Engineer: How do you grip a site made largely of loops, where greasy side chains lie among polar groups that water already satisfies? The target is a YtkA-like domain-containing protein from Bdellovibrio, possibly just one domain of it, and we have an 83-residue minibinder.

The target sequence: MKALMLILSVCLFASCANPDYVSDDDQHLQNKPMADGAYFSKVRIMAKISWENAPTSEQANAFVLNFSAPSDQFNELAVSLWMPSMGHGSIPVKIEKINATQYRITDVYFLMPGDWDIRFTLKNNGVTIDSSYASMIVP

The starting binder: DENENQFLALLQYYGKKIVRVKEKPDGEYDFDVDVSPLPDFIKKVLIAGAKDLIKEMEEEGVTSLEEKNAYKLFKKTLKAAQQ

Structure prediction before any mutation:
Amino acid sequence: MKALMLILSVCLFASCANPDYVSDDDQHLQNKPMADGAYFSKVRIMAKISWENAPTSEQANAFVLNFSAPSDQFNELAVSLWMPSMGHGSIPVKIEKINATQYRITDVYFLMPGDWDIRFTLKNNGVTIDSSYASMIVP
Amino acid sequence: DENENQFLALLQYYGKKIVRVKEKPDGEYDFDVDVSPLPDFIKKVLIAGAKDLIKEMEEEGVTSLEEKNAYKLFKKTLKAAQQ
Repeated sequence: MKALMLILSVCLFASCANPDYVSDDDQHLQNKPMADGAYFSKVRIMAKISWENAPTSEQANAFVLNFSAPSDQFNELAVSLWMPSMGHGSIPVKIEKINATQYRITDVYFLMPGDWDIRFTLKNNGVTIDSSYASMIVP
Repeated sequence: DENENQFLALLQYYGKKIVRVKEKPDGEYDFDVDVSPLPDFIKKVLIAGAKDLIKEMEEEGVTSLEEKNAYKLFKKTLKAAQQ
């Protein structure tokens, strides 16, 4: 049945519509996420995002995630990208633990400009114990 | 399938830049796809999604005019991205 949705996509080329995906920050947010960090309410720690260069949709990006304190409650970080306005993610990122409070995230690709969530999941032995996200506009 | 969703989103966003369409009298389209303006990582995503979509369409069958046009576009896009 995915083929029927794809047929509609072909028709869009004939209409020559070019969608302009401008983020509406106020549309669906009950919690107001930060652009430069995330709060993990179950573990009770903050994480801040330090971009190596200003993020763009034109190339690979990289950032360091800096936790406010070490925690014994988790032993694994997962990171994924999500574009809420279009309902898709991106290719997997690479995650390297630097030390007890810092992770370097590389191969961060935003497939197109617009509003993106950076989703963080804290796991202990494969079990999700907390999650949070940052939200930002990527040129 | 996430690969398929990403492929469709990329075609919707970049299609005017990379796809030229000409309608034939019988309602079939001729497509010309040029992905050279796109970064290499986008081409990888296009390849992965096109392969999944083409496989699904071949398994289910391509019979209607609209399915034939979509299939043709996806195969052309895959060929272009693999170059």

Analyst: Nothing here is measured in a lab, so every structure and outcome is a computed prediction. In the starting model, the binder's first helix lays Q6, A9 and Y13 against the target's H88, S90 and L111 to P113. From its second helix, F41, I42 and V45 gather around the target's L111. Each mutant is compared with the reference, the best design so far.

Engineer: Does the E56V mutant show enhanced affinity over the reference?

Analyst: No, predicted affinity is comparable. Neither glutamate nor valine at this second-helix position keeps a contact with the target, which may be why losing the charge matters little. The reference stays.

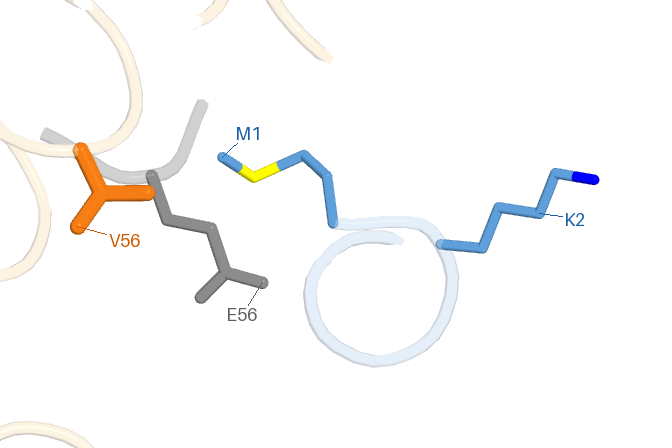
The binder's E56V edit near target M1 and K2, with the old side chain gray, the new one orange and target residues blue. Here and below, any dashes link polar atoms that lie close in one sampled model; the description keeps to bonds found in a majority of the models.

Engineer: What happens to binding when the binder carries F41D and A70L?

Analyst: It is predicted to deteriorate sharply, with no reliable bound structure. F41 rests against the target's Y109 and L111, while A70 makes no lasting contact. Replacing a ring with a carboxylate on that greasy patch is the likelier cause, though the edits aren't separated.

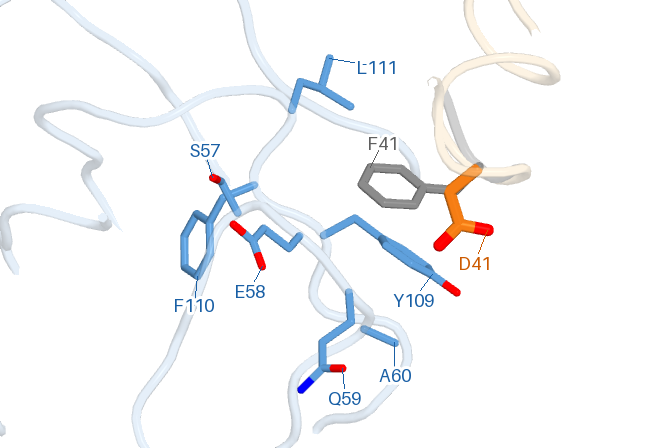
F41D laid onto the earlier pose, near target Y109, F110 and L111.

Engineer: Does the mutant with Y13K and E67Q bind less or more avidly?

Analyst: Far less avidly, by prediction, and it cannot be placed with confidence. The binder's Y13 covers the target's M112 and P113, whereas E67 lies off the interface. Lysine may be a poor substitute for that flat ring, but both edits are involved.

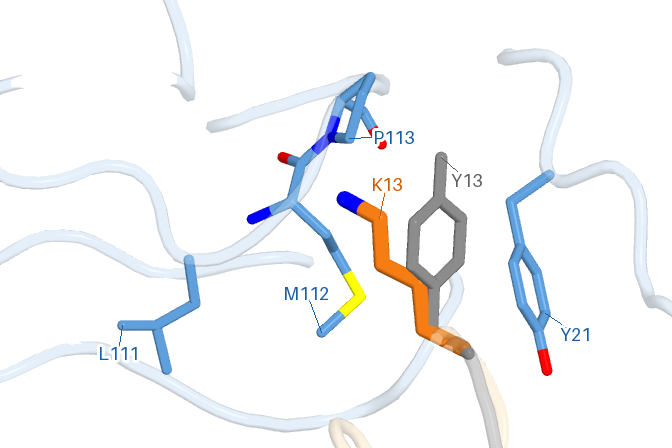
Y13K laid onto the earlier pose, near target L111, M112 and P113.

Engineer: Do Q6Y and L10V together enhance affinity?

Analyst: Yes, predicted affinity is greatly enhanced, and this mutant becomes the reference. Where Q6 met the target's S90 and L111, Y6 also reaches G89 and I91 and hydrogen-bonds to the S90 backbone. The binder's L10 only grazed target L111 and M112, but V10 settles against L111.

The binder shifts, losing the hydrogen bond from its E2 to the target's G89 backbone, while its F41 gains target S57 and F110. Tyrosine offers both a broad face and a polar tip, which plausibly suits this mixed surface, but neither edit can take sole credit.

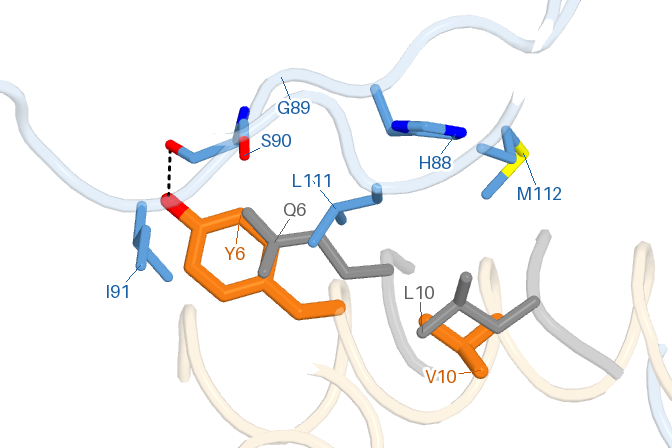
Q6Y and L10V beside target G89, S90, I91 and L111.

Engineer: What happens to binding with F41W?

Analyst: It is expected to deteriorate sharply. In the reference, F41 spans two target stretches, S57 to Q59 and Y109 to L111. Tryptophan keeps the latter and hydrogen-bonds to the S57 backbone, and the binder's V45 gains target L111, but contact with E58 and Q59 goes. The larger ring seems to fit less well between the two stretches.

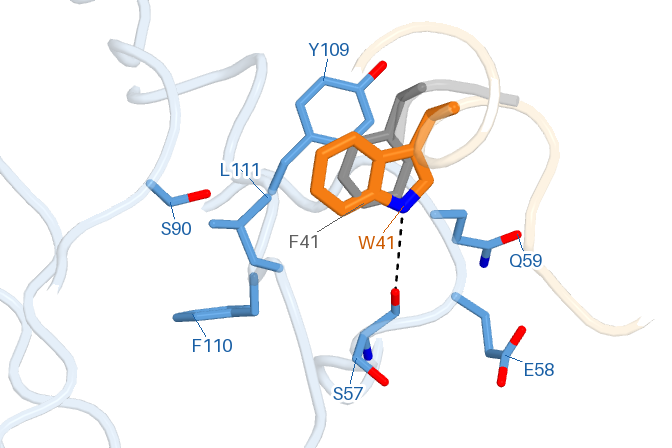
F41W among target S57 to Q59 and Y109 to L111.

Engineer: With P39A and F41W together, is binding less or more avid?

Analyst: Far less avid in the prediction, with no dependable pose. In the reference, the binder's loop residue P39 leans on the target's E58, as does F41. Since F41W alone fares badly, this says little about P39A.

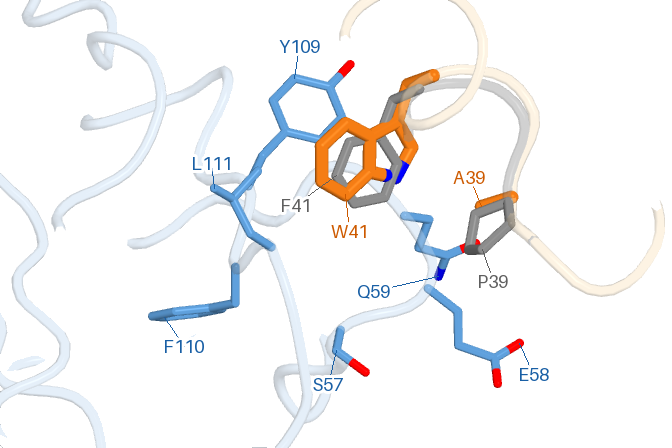
F41W and P39A laid onto the earlier pose, near target E58, Y109 and L111.

Engineer: Does pairing N5E with F41W enhance affinity?

Analyst: No, computed affinity is greatly diminished. The binder's N5 had no stable contact, and in a shifted pose E5 merely brushes the target's G87 to G89. W41 again bonds to the target's S57 backbone while giving up E58 and Q59, and the binder's V45 again meets target L111. The glutamate offers no rescue.

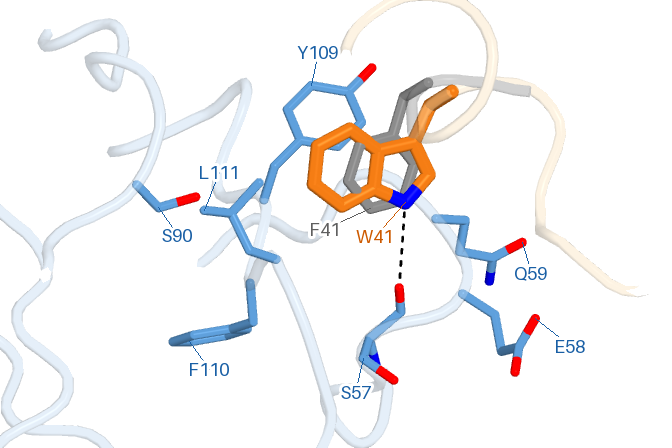
F41W near target S57, Y109, F110 and L111.

Engineer: What does A9F do to binding?

Analyst: Binding is predicted to deteriorate severely, and no convincing complex forms. The binder's A9 sits against the target's H88. A methyl group lets a helix approach closely, and a phenyl ring probably has no room there.

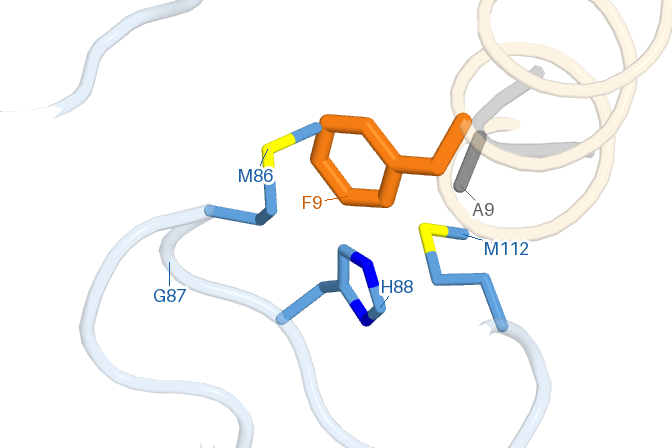
A9F near target M86, H88 and M112.

Engineer: Does the Y13R mutant bind less or more avidly?

Analyst: Much less avidly, the prediction says, again without a reliable pose. This time the edit at position 13 stands alone. Aromatic rings pair well with methionine and proline, so a flexible, charged arginine probably cannot replace tyrosine over the target's M112 and P113.

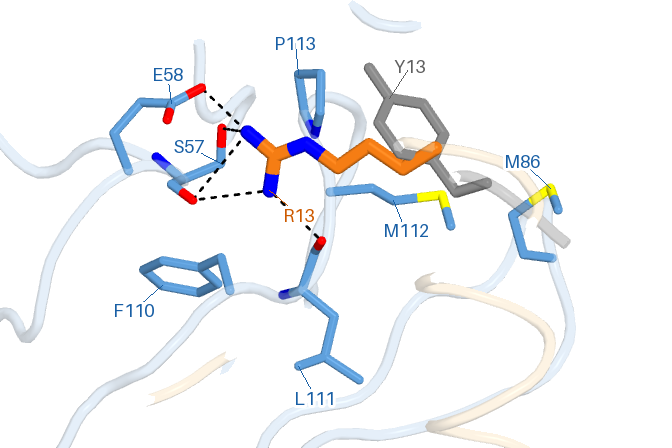
Y13R near target M86, M112 and P113.

Engineer: Is affinity enhanced by A9I with Y13L?

Analyst: No, it is predicted to fall steeply, and the binding pose is uncertain. Both new residues are hydrophobic, so greasiness alone seems insufficient. Isoleucine may crowd the target's H88, and leucine may cover its M112 and P113 poorly. Either or both could be responsible.

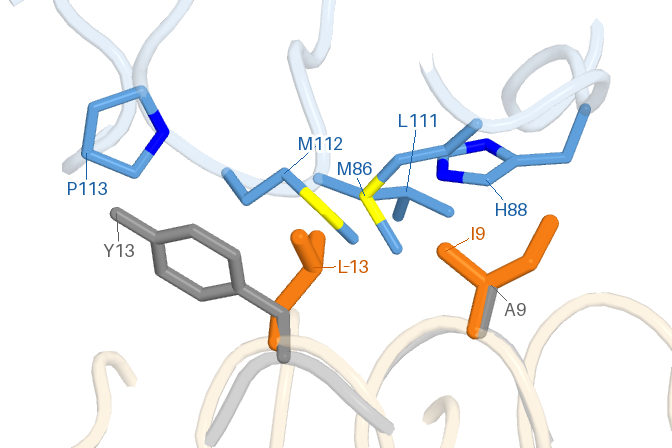
Y13L and A9I laid onto the earlier pose, near target H88, M112 and P113.

Engineer: What happens when the binder carries Y14V and F41D?

Analyst: Modelled binding deteriorates sharply, leaving no trustworthy pose. The pair removes the Y14 ring from the target's M112 and the F41 ring from its Y109 to L111 patch. Aspartate would also lie near the target's like-charged E58. F41D is suspect again, so the cost of Y14V is unclear.

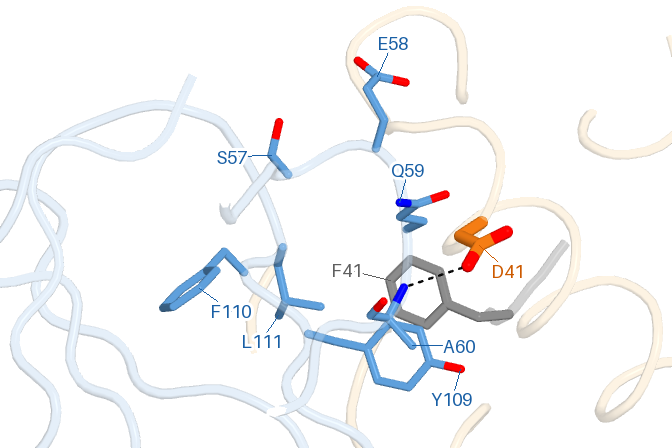
F41D near target E58, Y109, F110 and L111.

Engineer: Does A9N make binding less or more avid?

Analyst: Far less avid, as modelled. Asparagine still touches the target's H88, but the binder moves. Aromatic, branched and polar replacements have all appeared in much poorer mutants, suggesting that this position needs to stay small.

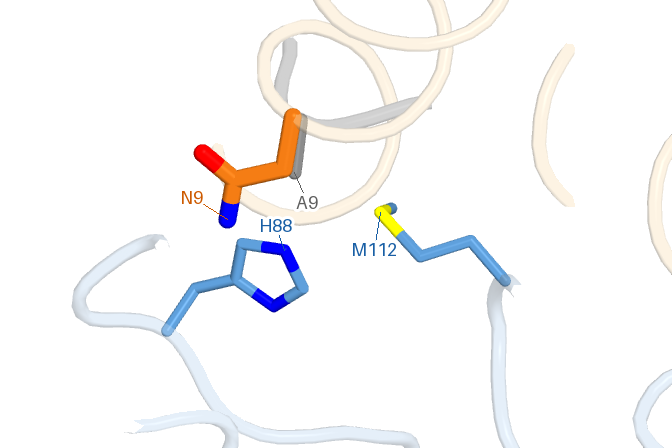
A9N beside target H88 and M112.

Engineer: Do L11V and N69G enhance affinity?

Analyst: No, predicted affinity is diminished. Neither binder position holds the target before or after, yet the pose changes. The binder's Y14 gains a hydrogen bond to the target's L111 backbone, but Y6 loses its bond to target S90, and F41 leaves target S57 and F110. Valine and glycine are poorer helix formers, so the effect may pass through the binder's fold.

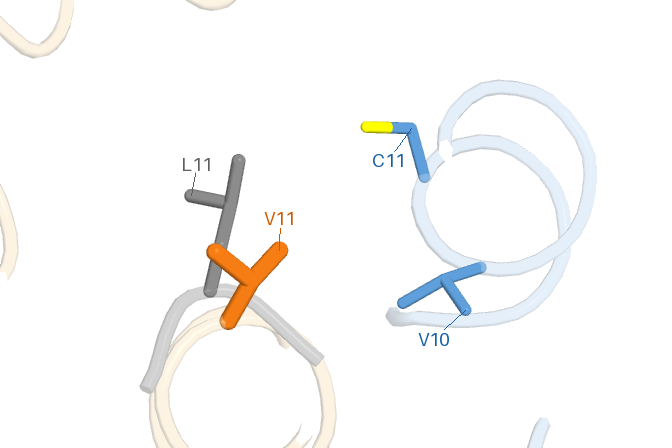
L11V near the target's V10 and C11.

Engineer: How does binding respond to E66R with A70L?

Analyst: It probably deteriorates. Position 66 stays clear of the target, while L70, unlike alanine, reaches L4 and I7 near the target's N-terminus. The binder shifts and its F41 loses target F110. The added contact apparently fails to compensate for disturbing the main site.

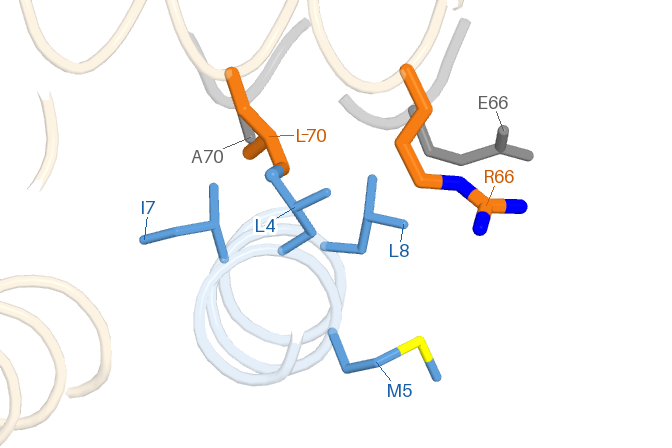
A70L and E66R near target L4, M5, I7 and L8.

Engineer: Is the mutant with L8V and N69M a less or more avid binder?

Analyst: It is predicted to be far less avid, with no well-defined complex. Neither binder residue has a persistent target contact in the reference, so the contacts don't explain this.

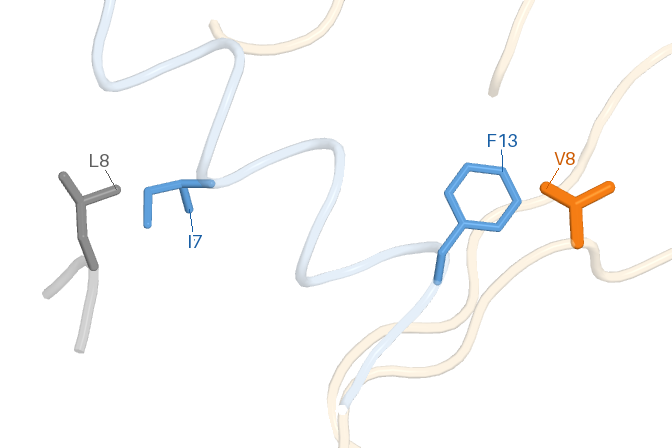
L8V laid onto the earlier pose, near target I7 and F13.

Engineer: Does V21L with E66Q enhance affinity?

Analyst: No, computed affinity is diminished. The binder's strand position 21 loses a faint touch with target L12, and Q66 picks up an equally faint one with target I7. Perhaps more important, the pose moves and the binder's F41 again loses target F110. The reference is still the Q6Y, L10V design.

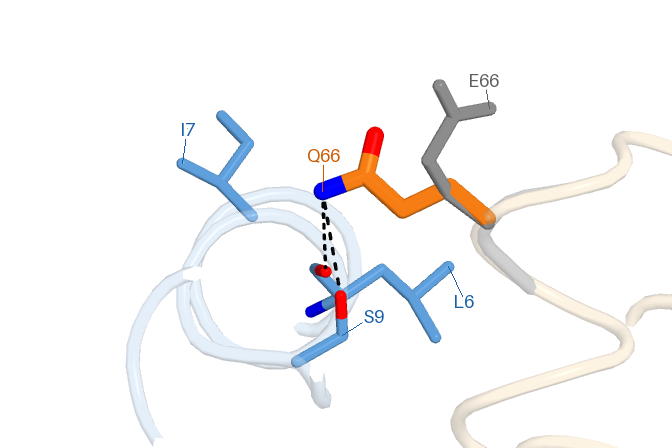
E66Q near target L6, I7 and S9, with the old binder laid onto the new pose.

Engineer: What happens to binding with Q12A and I42K?

Analyst: It probably improves, and this mutant becomes the reference. Position 12 gives up only a glancing contact with the target's M86. The binder's I42 simply rested on target L111. K42 keeps that contact, hydrogen-bonds to the target's S57 and L111 backbones, and forms a salt bridge with its E58. Lysine's greasy stem and charged tip seem suited to this boundary, although Q12A may contribute.

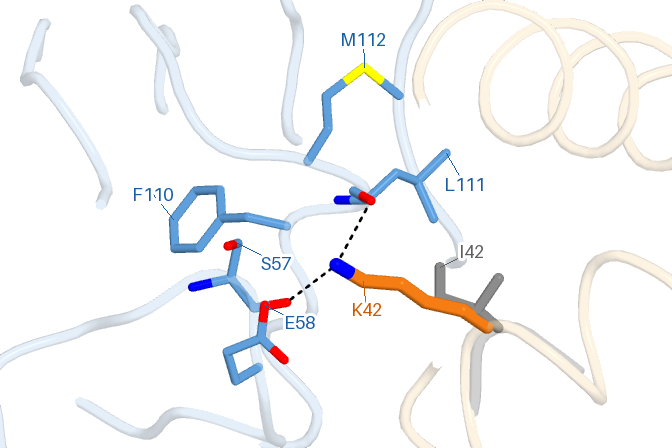
I42K beside target S57, E58 and L111.

Engineer: On this reference, does F41W bind less or more avidly?

Analyst: Less avidly, by prediction. Tryptophan keeps the target's E58 and Y109 to L111 and bonds to the E58 backbone, but loses S57 and Q59. The binder's neighbouring K42 also loses its salt bridge and no longer nestles against target L111. The extra bulk seems to cost more than the hydrogen bond returns.

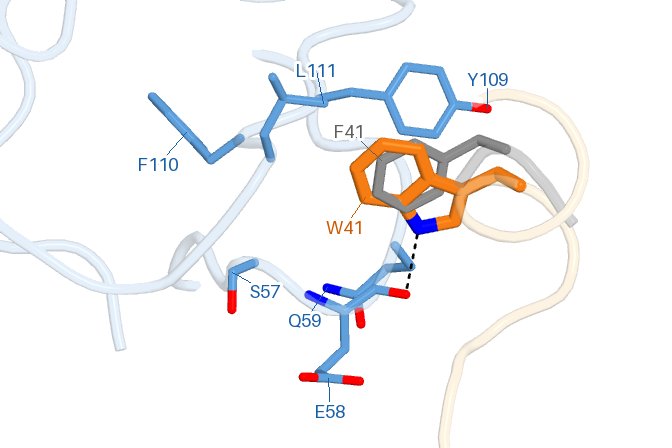
F41W among target S57, E58, Y109 and L111.

Engineer: Does P39A alone enhance affinity?

Analyst: Yes, predicted affinity is enhanced, and the edit is kept. Alanine contacts the target's E58 as proline did, and the binder's K42 actually loses its packing and backbone bond with target L111. The contacts don't explain the gain, though a less constrained loop might. The earlier pairing with F41W gave no sign of this benefit.

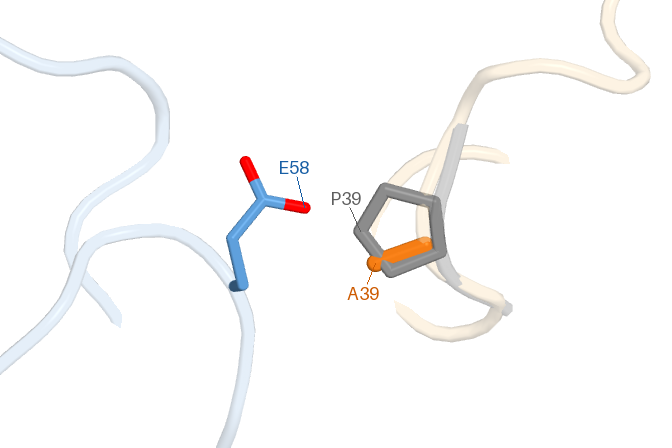
P39A beside target E58, with the old binder laid onto the new pose.

Engineer: Which design is best overall?

Analyst: The one carrying Q6Y, L10V, Q12A, P39A and I42K. It is predicted to bind far better than the start, with a confidently modelled interface.

Its sequence: DENENYFLAVLAYYGKKIVRVKEKPDGEYDFDVDVSPLADFKKKVLIAGAKDLIKEMEEEGVTSLEEKNAYKLFKKTLKAAQQ

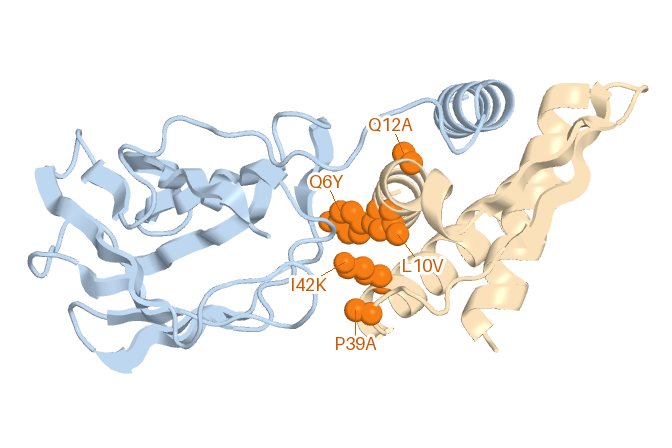
The final complex, with the target pale blue, the binder pale orange and side chains that differ from the start as orange spheres.

Engineer: So what does this target want from a binder?

Analyst: The predictions favor aromatic rings around the target's L111 to P113 stretch. On the binder's first helix, that means Y6 along target G89 to I91, Y13 over M86, M112 and P113, and Y14 beside M112. Between them sit a small A9 against target H88 and a compact V10 against L111. Further along the binder, they favor phenylalanine at 41 to bridge the target's S57 to Q59 and Y109 to L111, with A39 and a positively charged K42 facing its E58.

They disfavor enlarging position 9, putting positive charge at 13, and tryptophan or aspartate at 41. Edits away from the main site also call for caution, since several come with a shifted pose that pulls the binder's F41 off the target's F110.